# Shaping a nanobody against a bacterial NUDIX protein

The starting design is a nanobody that sits across surface loops and short helical stretches of a bacterial MutT/NUDIX family protein, using its three binding loops (CDRs) and part of its framework.

Target: MNKEVRVGVASVILREGLILLGERIGSHGAHTWATPGGHLELGESIEECAKRETFEETGLVVDSMKKLGFTNDIFEKENKHYVTLFVLASCTDGEPQVSEPDKCKQWKWCKLDDLPHPLFLPLTNLLQENPNLSEVT

Starting nanobody: EVKLVESGGGLVQPGGSLRLSCAASGFTIDDYFMGWYRQTPGKQRDLVADIDDDGDTYYGDSVKGRFTISRDNTKNTVYLQMNSLKPEDTAVYYCAAVDSDDYDERYWGQGTQVTVSS

A model of the two together, with the target as the first chain:
Amino acid sequence: MNKEVRVGVASVILREGLILLGERIGSHGAHTWATPGGHLELGESIEECAKRETFEETGLVVDSMKKLGFTNDIFEKENKHYVTLFVLASCTDGEPQVSEPDKCKQWKWCKLDDLPHPLFLPLTNLLQENPNLSEVT
Amino acid sequence: EVKLVESGGGLVQPGGSLRLSCAASGFTIDDYFMGWYRQTPGKQRDLVADIDDDGDTYYGDSVKGRFTISRDNTKNTVYLQMNSLKPEDTAVYYCAAVDSDDYDERYWGQGTQVTVSS
């Protein structure tokens, strides 16, 4: 049993005005829609984590990270607590693949004014604080 | 020591039924997110159904209305009732368990073959 606060890194990837979201399965927030992301590991920079998790989950290579903010996400039902660091990342080329099919059902490029629901809690919290997905000033 | 064992697979005619069981040993499933996945040769493993520790269920579109997942925590077992079976349901079916408190703990069974054929 894990009773610690975990740190996650989530990559907001925009392409032609669309955001990349995946349908989560098999873990906390199952059957909600989230950006690529995962746990920040010991000794890993935020940029390294964003690149690693995005590649592992989608096969996409990202760069050009900008800070979008952070959220304090308490999953009361699942008894989980994350601080999630959100970055805006540029995608070089390619289409996302479901590289971890036990954790993600599909990837979609979604319109920001017509997002799929329900959203993963950290993404909901981000959009309440930074609805335009702008680098914070 | 920690194991999930699937059983109940086999050969069945189209329109038939099978009941899969997933018995857990070495841990109790009470606080686990449980699921059934299936895989055909050359394809990725697909989610069939899952059930959380509160009993809330989810089904893949191709099986909704025909399959029912359930859990019996007193028997430490998860079931998949498969009705109205079709040839496209032919696959190896895997049980998975994920600790609701620690998502690094994921356990898989070895799978049980289901074949739907005349």

All structures here, and all judgments of whether a change helps, hurts or preserves binding, are computed rather than measured. Numbering is sequential along each chain, with no antibody scheme.

In CDR1, F33 rests on target G26 and A30. In CDR2, D52 and D56 form salt bridges with target K77, while D50 and Y58 meet target H31. CDR3 reaches target R6, S27, H28 and K80, and framework Y37 and W108 lie against target D102. Each mutant is made from the baseline, the best design so far, and compared with it.

## CDR2 and its neighboring loops

What does Y58S do in CDR2?

Prediction: It ranks lower. Binder Y58 hydrogen-bonds to target E23 and K105 and leans on H31. Serine is probably too short to do the same, though the mutant has no reliable pose to check.

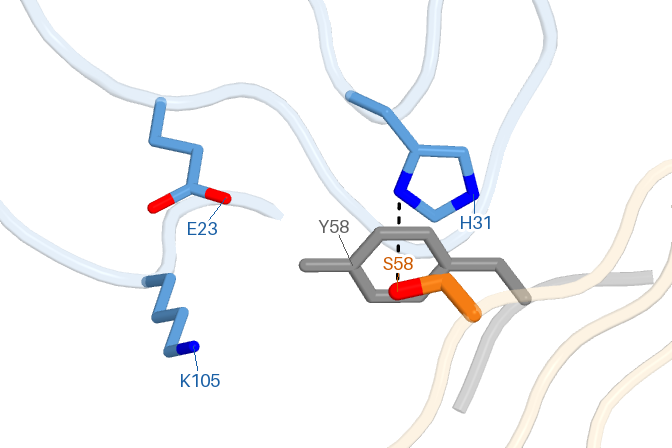
Y58S, with the old side chain in gray, the new one in orange, and target E23, H31 and K105 in blue. The close-ups each come from a single predicted structure, whose polar contacts are dashed; only those that persist from model to model count as bonds in the text.

How does a longer side chain fare, in Y58K?

Prediction: It ranks far lower. Lysine removes the ring and could bring a positive charge near target K105. Repulsion is plausible, but the nanobody's placement is uncertain.

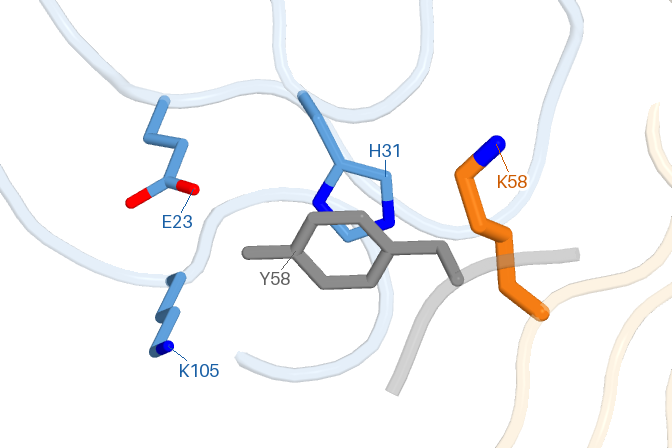
Y58K beside target E23, H31 and K105.

What about D56W+D101Y, in CDR2 and CDR3?

Prediction: The pair badly underperforms in silico. Tryptophan cannot keep binder D56's salt bridge to target K77. Binder D101 holds target K80 through its backbone, which tyrosine could in principle still do. No dependable pose emerges, and the two effects cannot be separated.

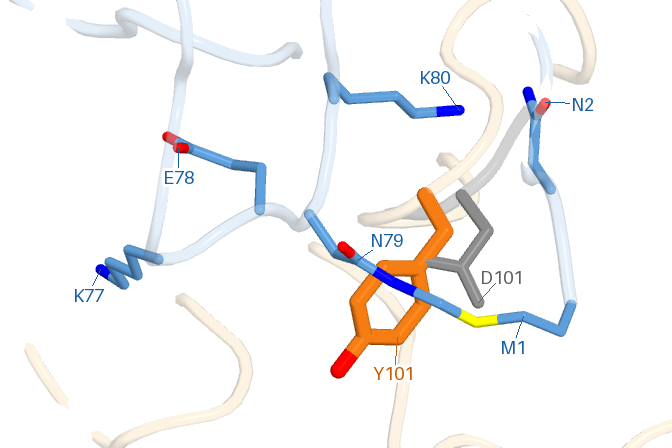
D101Y with target M1, N2 and K77 through K80.

How does CDR1 take F33R?

Prediction: The mutant is far less likely to bind, by the model. The binder's phenylalanine lies over target G26 and A30, small residues with no charge to complement arginine. That mismatch is an inference, since the new pose is unresolved.

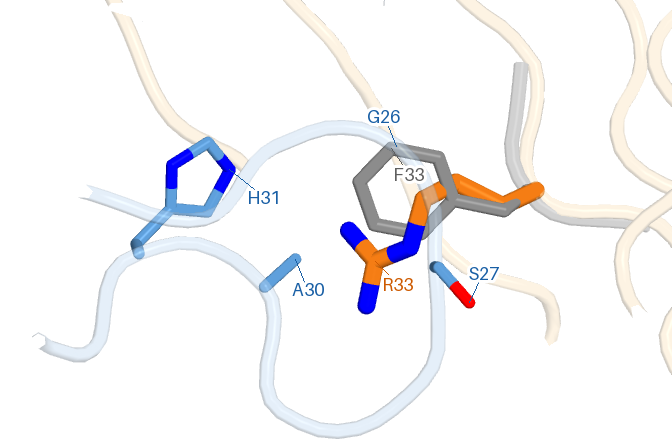
F33R near target G26, S27, A30 and H31.

What comes of D54N+Y58L in CDR2?

Prediction: It is expected to diminish binding sharply. Binder D54 only grazes target K77, though its charge may matter, and leucine cannot make Y58's hydrogen bonds to target E23 and K105. Either loss could contribute to this poorly defined complex.

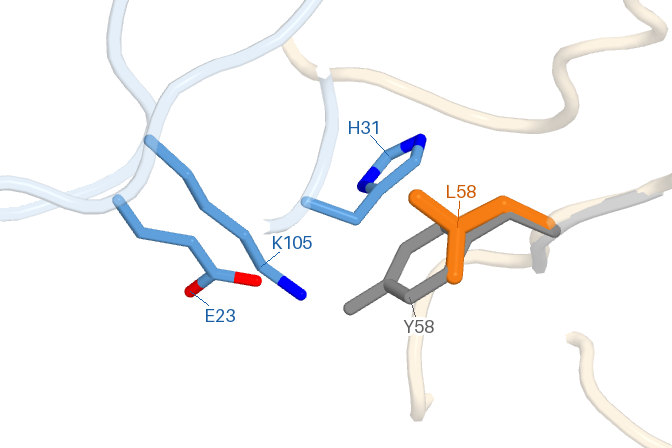
Y58L laid onto the baseline pose, with target E23, H31 and K105.

What is the effect of V98T+D101E in CDR3?

Prediction: This mutant ranks lower. Binder V98 just brushes target G26, and glutamate retains the backbone that D101 offers target K80. These contacts don't explain the drop, and the mutant cannot be placed with confidence.

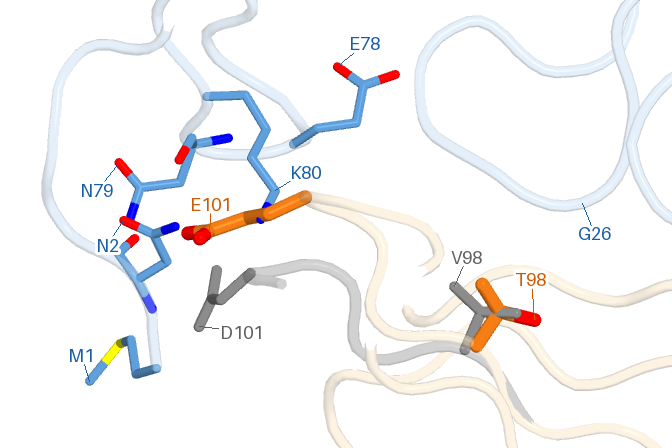
V98T+D101E overlaid on the baseline pose, with target residues including G26 and K80.

And Y58F+V98Y, spanning CDR2 and CDR3?

Prediction: It underperforms by a wide margin in silico. Phenylalanine keeps the ring but lacks the hydroxyl for target E23 and K105, while tyrosine adds bulk near target G26. Without a trustworthy pose, lost bonds and crowding both remain possible causes.

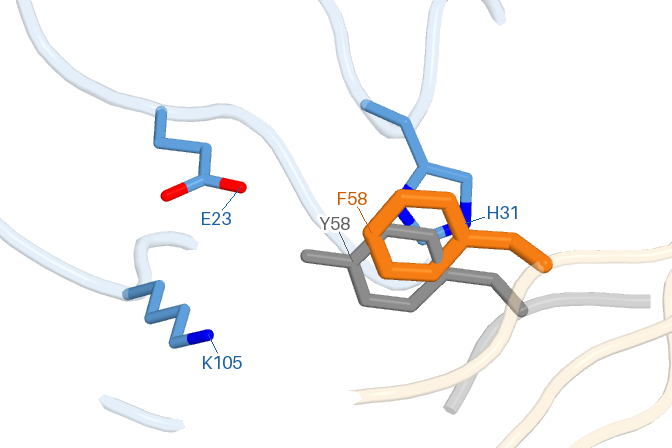
Y58F alongside target E23, H31 and K105.

## The CDR3 edge

What happens with D102N+Y103L?

Prediction: It ranks about the same, so the starting design remains the baseline. Binder position 102 loses its salt bridge to target R6, and position 103 moves from target S27, H28 and K80 to R6 and H39. A new backbone hydrogen bond from binder D101 to target R6 may help balance the losses.

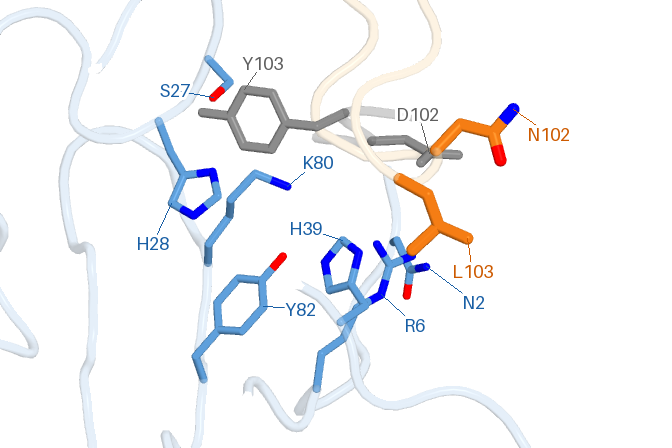
D102N+Y103L among target R6, S27, H28, H39 and K80.

## Along the target loop from G26 to H31

How does CDR2 respond to D53I+Y58G?

Prediction: The pair is predicted to boost binding and becomes the baseline. Binder I53 packs against target K77, where aspartate made no lasting contact. G58 gives up tyrosine's hydrogen bonds and hardly reaches target H31. In exchange, binder D50 gains a hydrogen bond to the backbone of target G26, and framework D61 forms a salt bridge with target K105.

Glycine may let the surfaces settle differently. Small size alone is an incomplete explanation, since serine here ranks lower, and I53 may share the credit.

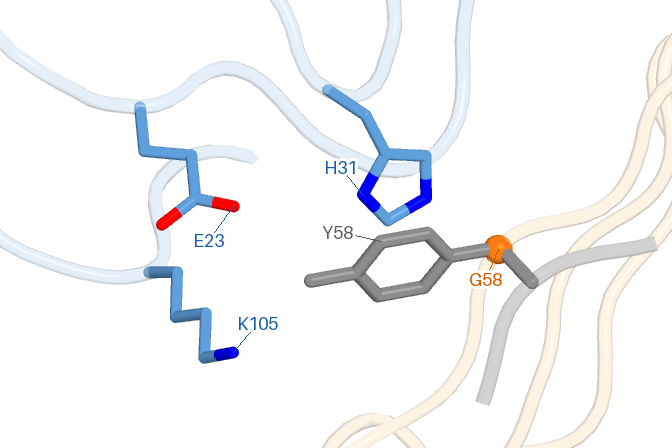
Y58G next to target E23, H31 and K105.

What does F33Y do in CDR1?

Prediction: It outperforms the baseline in silico and is carried forward. The ring shifts from target G26, S27 and A30 to S27, H28 and E78, and hydrogen-bonds to E78. Keeping an aromatic face while adding a polar tip apparently outweighs the loss of binder R106's bond to the target G26 backbone.

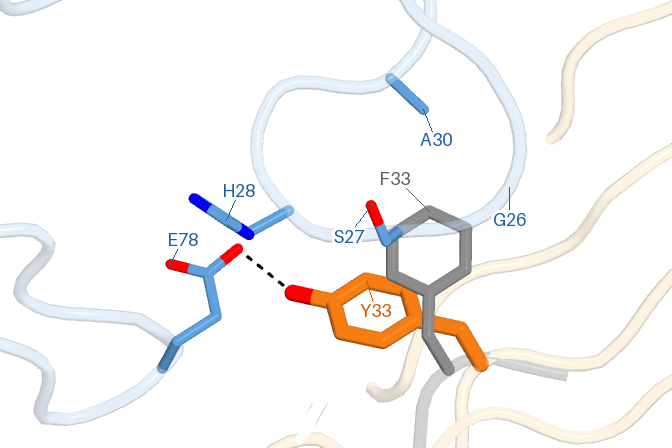
F33Y with target G26, S27, H28, A30 and E78.

What if G58Y restores the original tyrosine?

Prediction: It ranks lower, and glycine stays. The ring meets target H31 again but does not recover its earlier hydrogen bonds. Binder D50 loses its hold on target G26, and binder D61 its salt bridge to target K105. This suggests that glycine earns its place by allowing its neighbors' contacts.

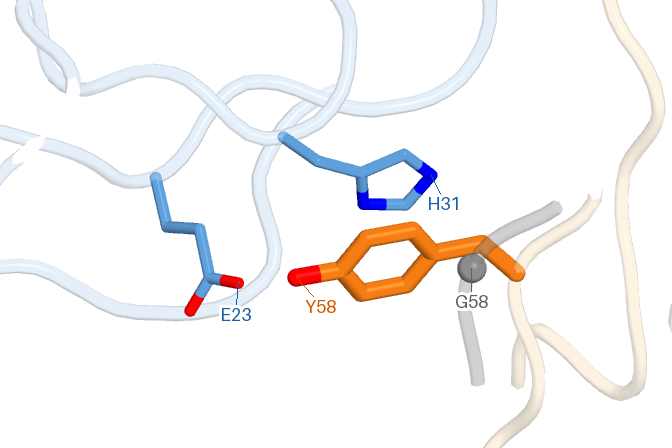
G58Y near target E23 and H31.

## Around target S27, H28 and K80

How does Y103E fare in CDR3?

Prediction: The mutant is more likely to bind, by the model, and is the next baseline. Binder Y103 lies against target H39, K80 and Y82 before the replacement. Glutamate instead hydrogen-bonds to target S27 and H28, including the H28 backbone, and forms a salt bridge with K80.

A carboxylate seems well suited to this cluster of hydrogen-bond donors and positive charge. The gain comes even though binder Y33 lets go of target E78 and binder I53 leaves target K77.

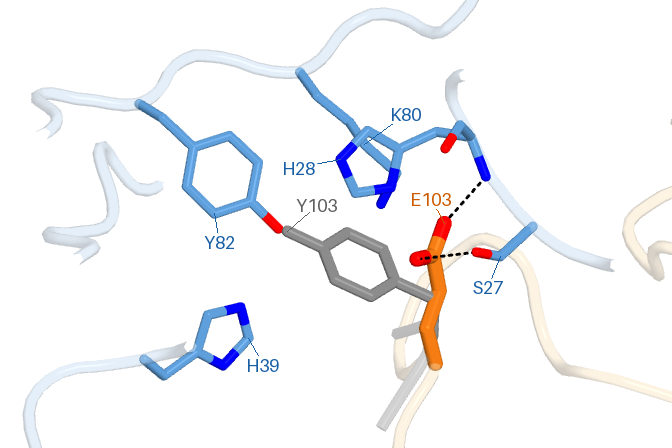
Y103E among target S27, H28, H39, K80 and Y82.

What does D101Y do on its own?

Prediction: Modelled binding is essentially unchanged, and the replacement is not kept. Binder D101 now only skims target K80. Tyrosine reaches target M1 and N2 and hydrogen-bonds to the M1 backbone, but a chain end may be too mobile to reward this. The result casts suspicion on D56W in the earlier pair, although the baseline differs.

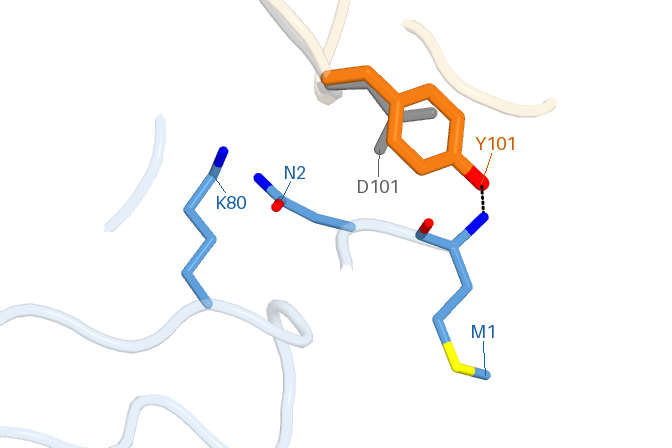
D101Y beside target M1, N2 and K80.

What about Y33N in CDR1?

Prediction: It is predicted to diminish binding greatly. Tyrosine covers target G26, S27 and H28, which asparagine scarcely reaches. CDR3 also rearranges: binder E103 trades its salt bridge with target K80 for one with R24, and binder D104 pairs with target K103. Together with F33R, this points to a need for an aromatic ring.

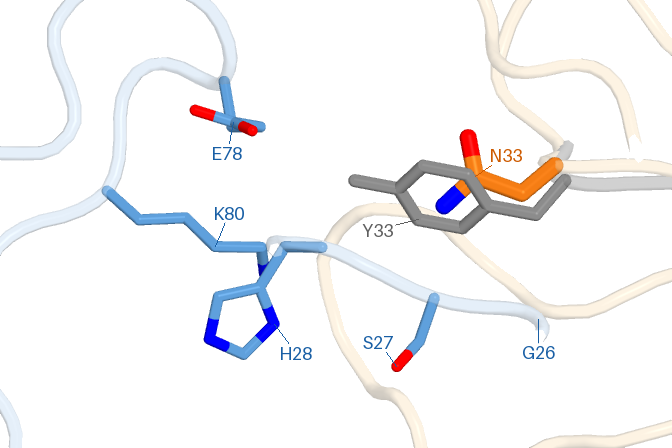
Y33N with target G26, S27, H28, E78 and K80.

## CDR2 at target K77

What does one extra methylene do, in D52E?

Prediction: It underperforms in silico, so aspartate stays. The salt bridge to target K77 disappears, leaving glutamate in faint contact with target S27, H28 and A30. With the charge unchanged, side-chain length is the likely problem.

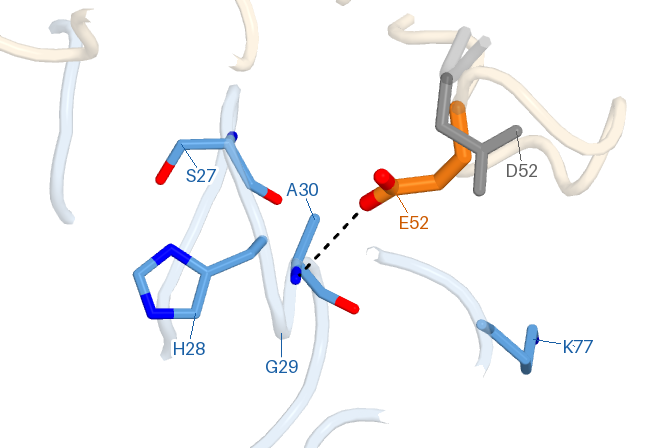
D52E near target S27, H28, A30 and K77.

And D54S, two residues along?

Prediction: It ranks level with the baseline and is not adopted. Binder D54 rests against target K77, whereas serine makes only glancing contact. D54 forms no salt bridge there, which may be why it is easier to replace than D52.

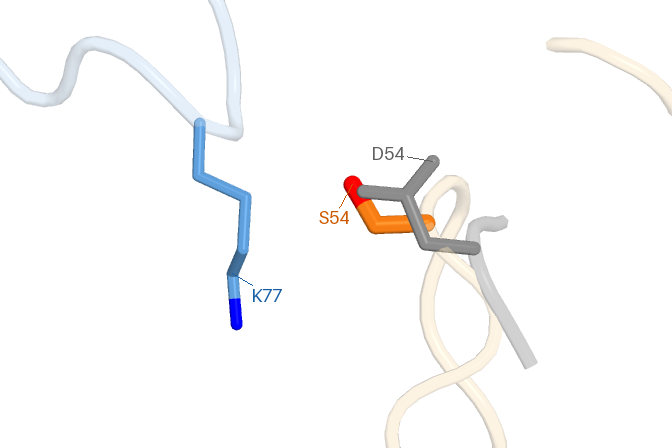
D54S beside target K77.

## The whole interface

The best design carries F33Y+D53I+Y58G+Y103E. It ranks far higher than the start, with moderate confidence in its predicted interface.

Final nanobody: EVKLVESGGGLVQPGGSLRLSCAASGFTIDDYYMGWYRQTPGKQRDLVADIDIDGDTGYGDSVKGRFTISRDNTKNTVYLQMNSLKPEDTAVYYCAAVDSDDEDERYWGQGTQVTVSS

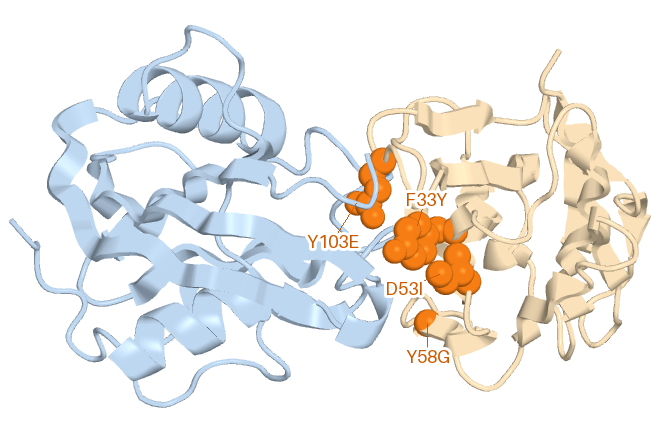
The final complex, with the target in pale blue, the binder in pale orange and the side chains that differ from the start as orange spheres.

The predictions favor a binder that covers target G26 through H28 with an aromatic ring at position 33, preferably tyrosine, and links target S27, H28 and K80 with glutamate at 103. They favor aspartate at binder 52, and probably 56, opposite target K77. Glycine at 58, tested only alongside I53, appears to let binder D50 and D61 reach target G26 and K105. Binder Y37, Q44, L47, R106 and W108 complete the modelled interface but are never varied.

Binder positions 54 and 101 look more tolerant. By these predictions, the replacements to avoid are those that remove the ring at 33, lengthen the acid at 52, or put serine, lysine or a restored tyrosine at 58.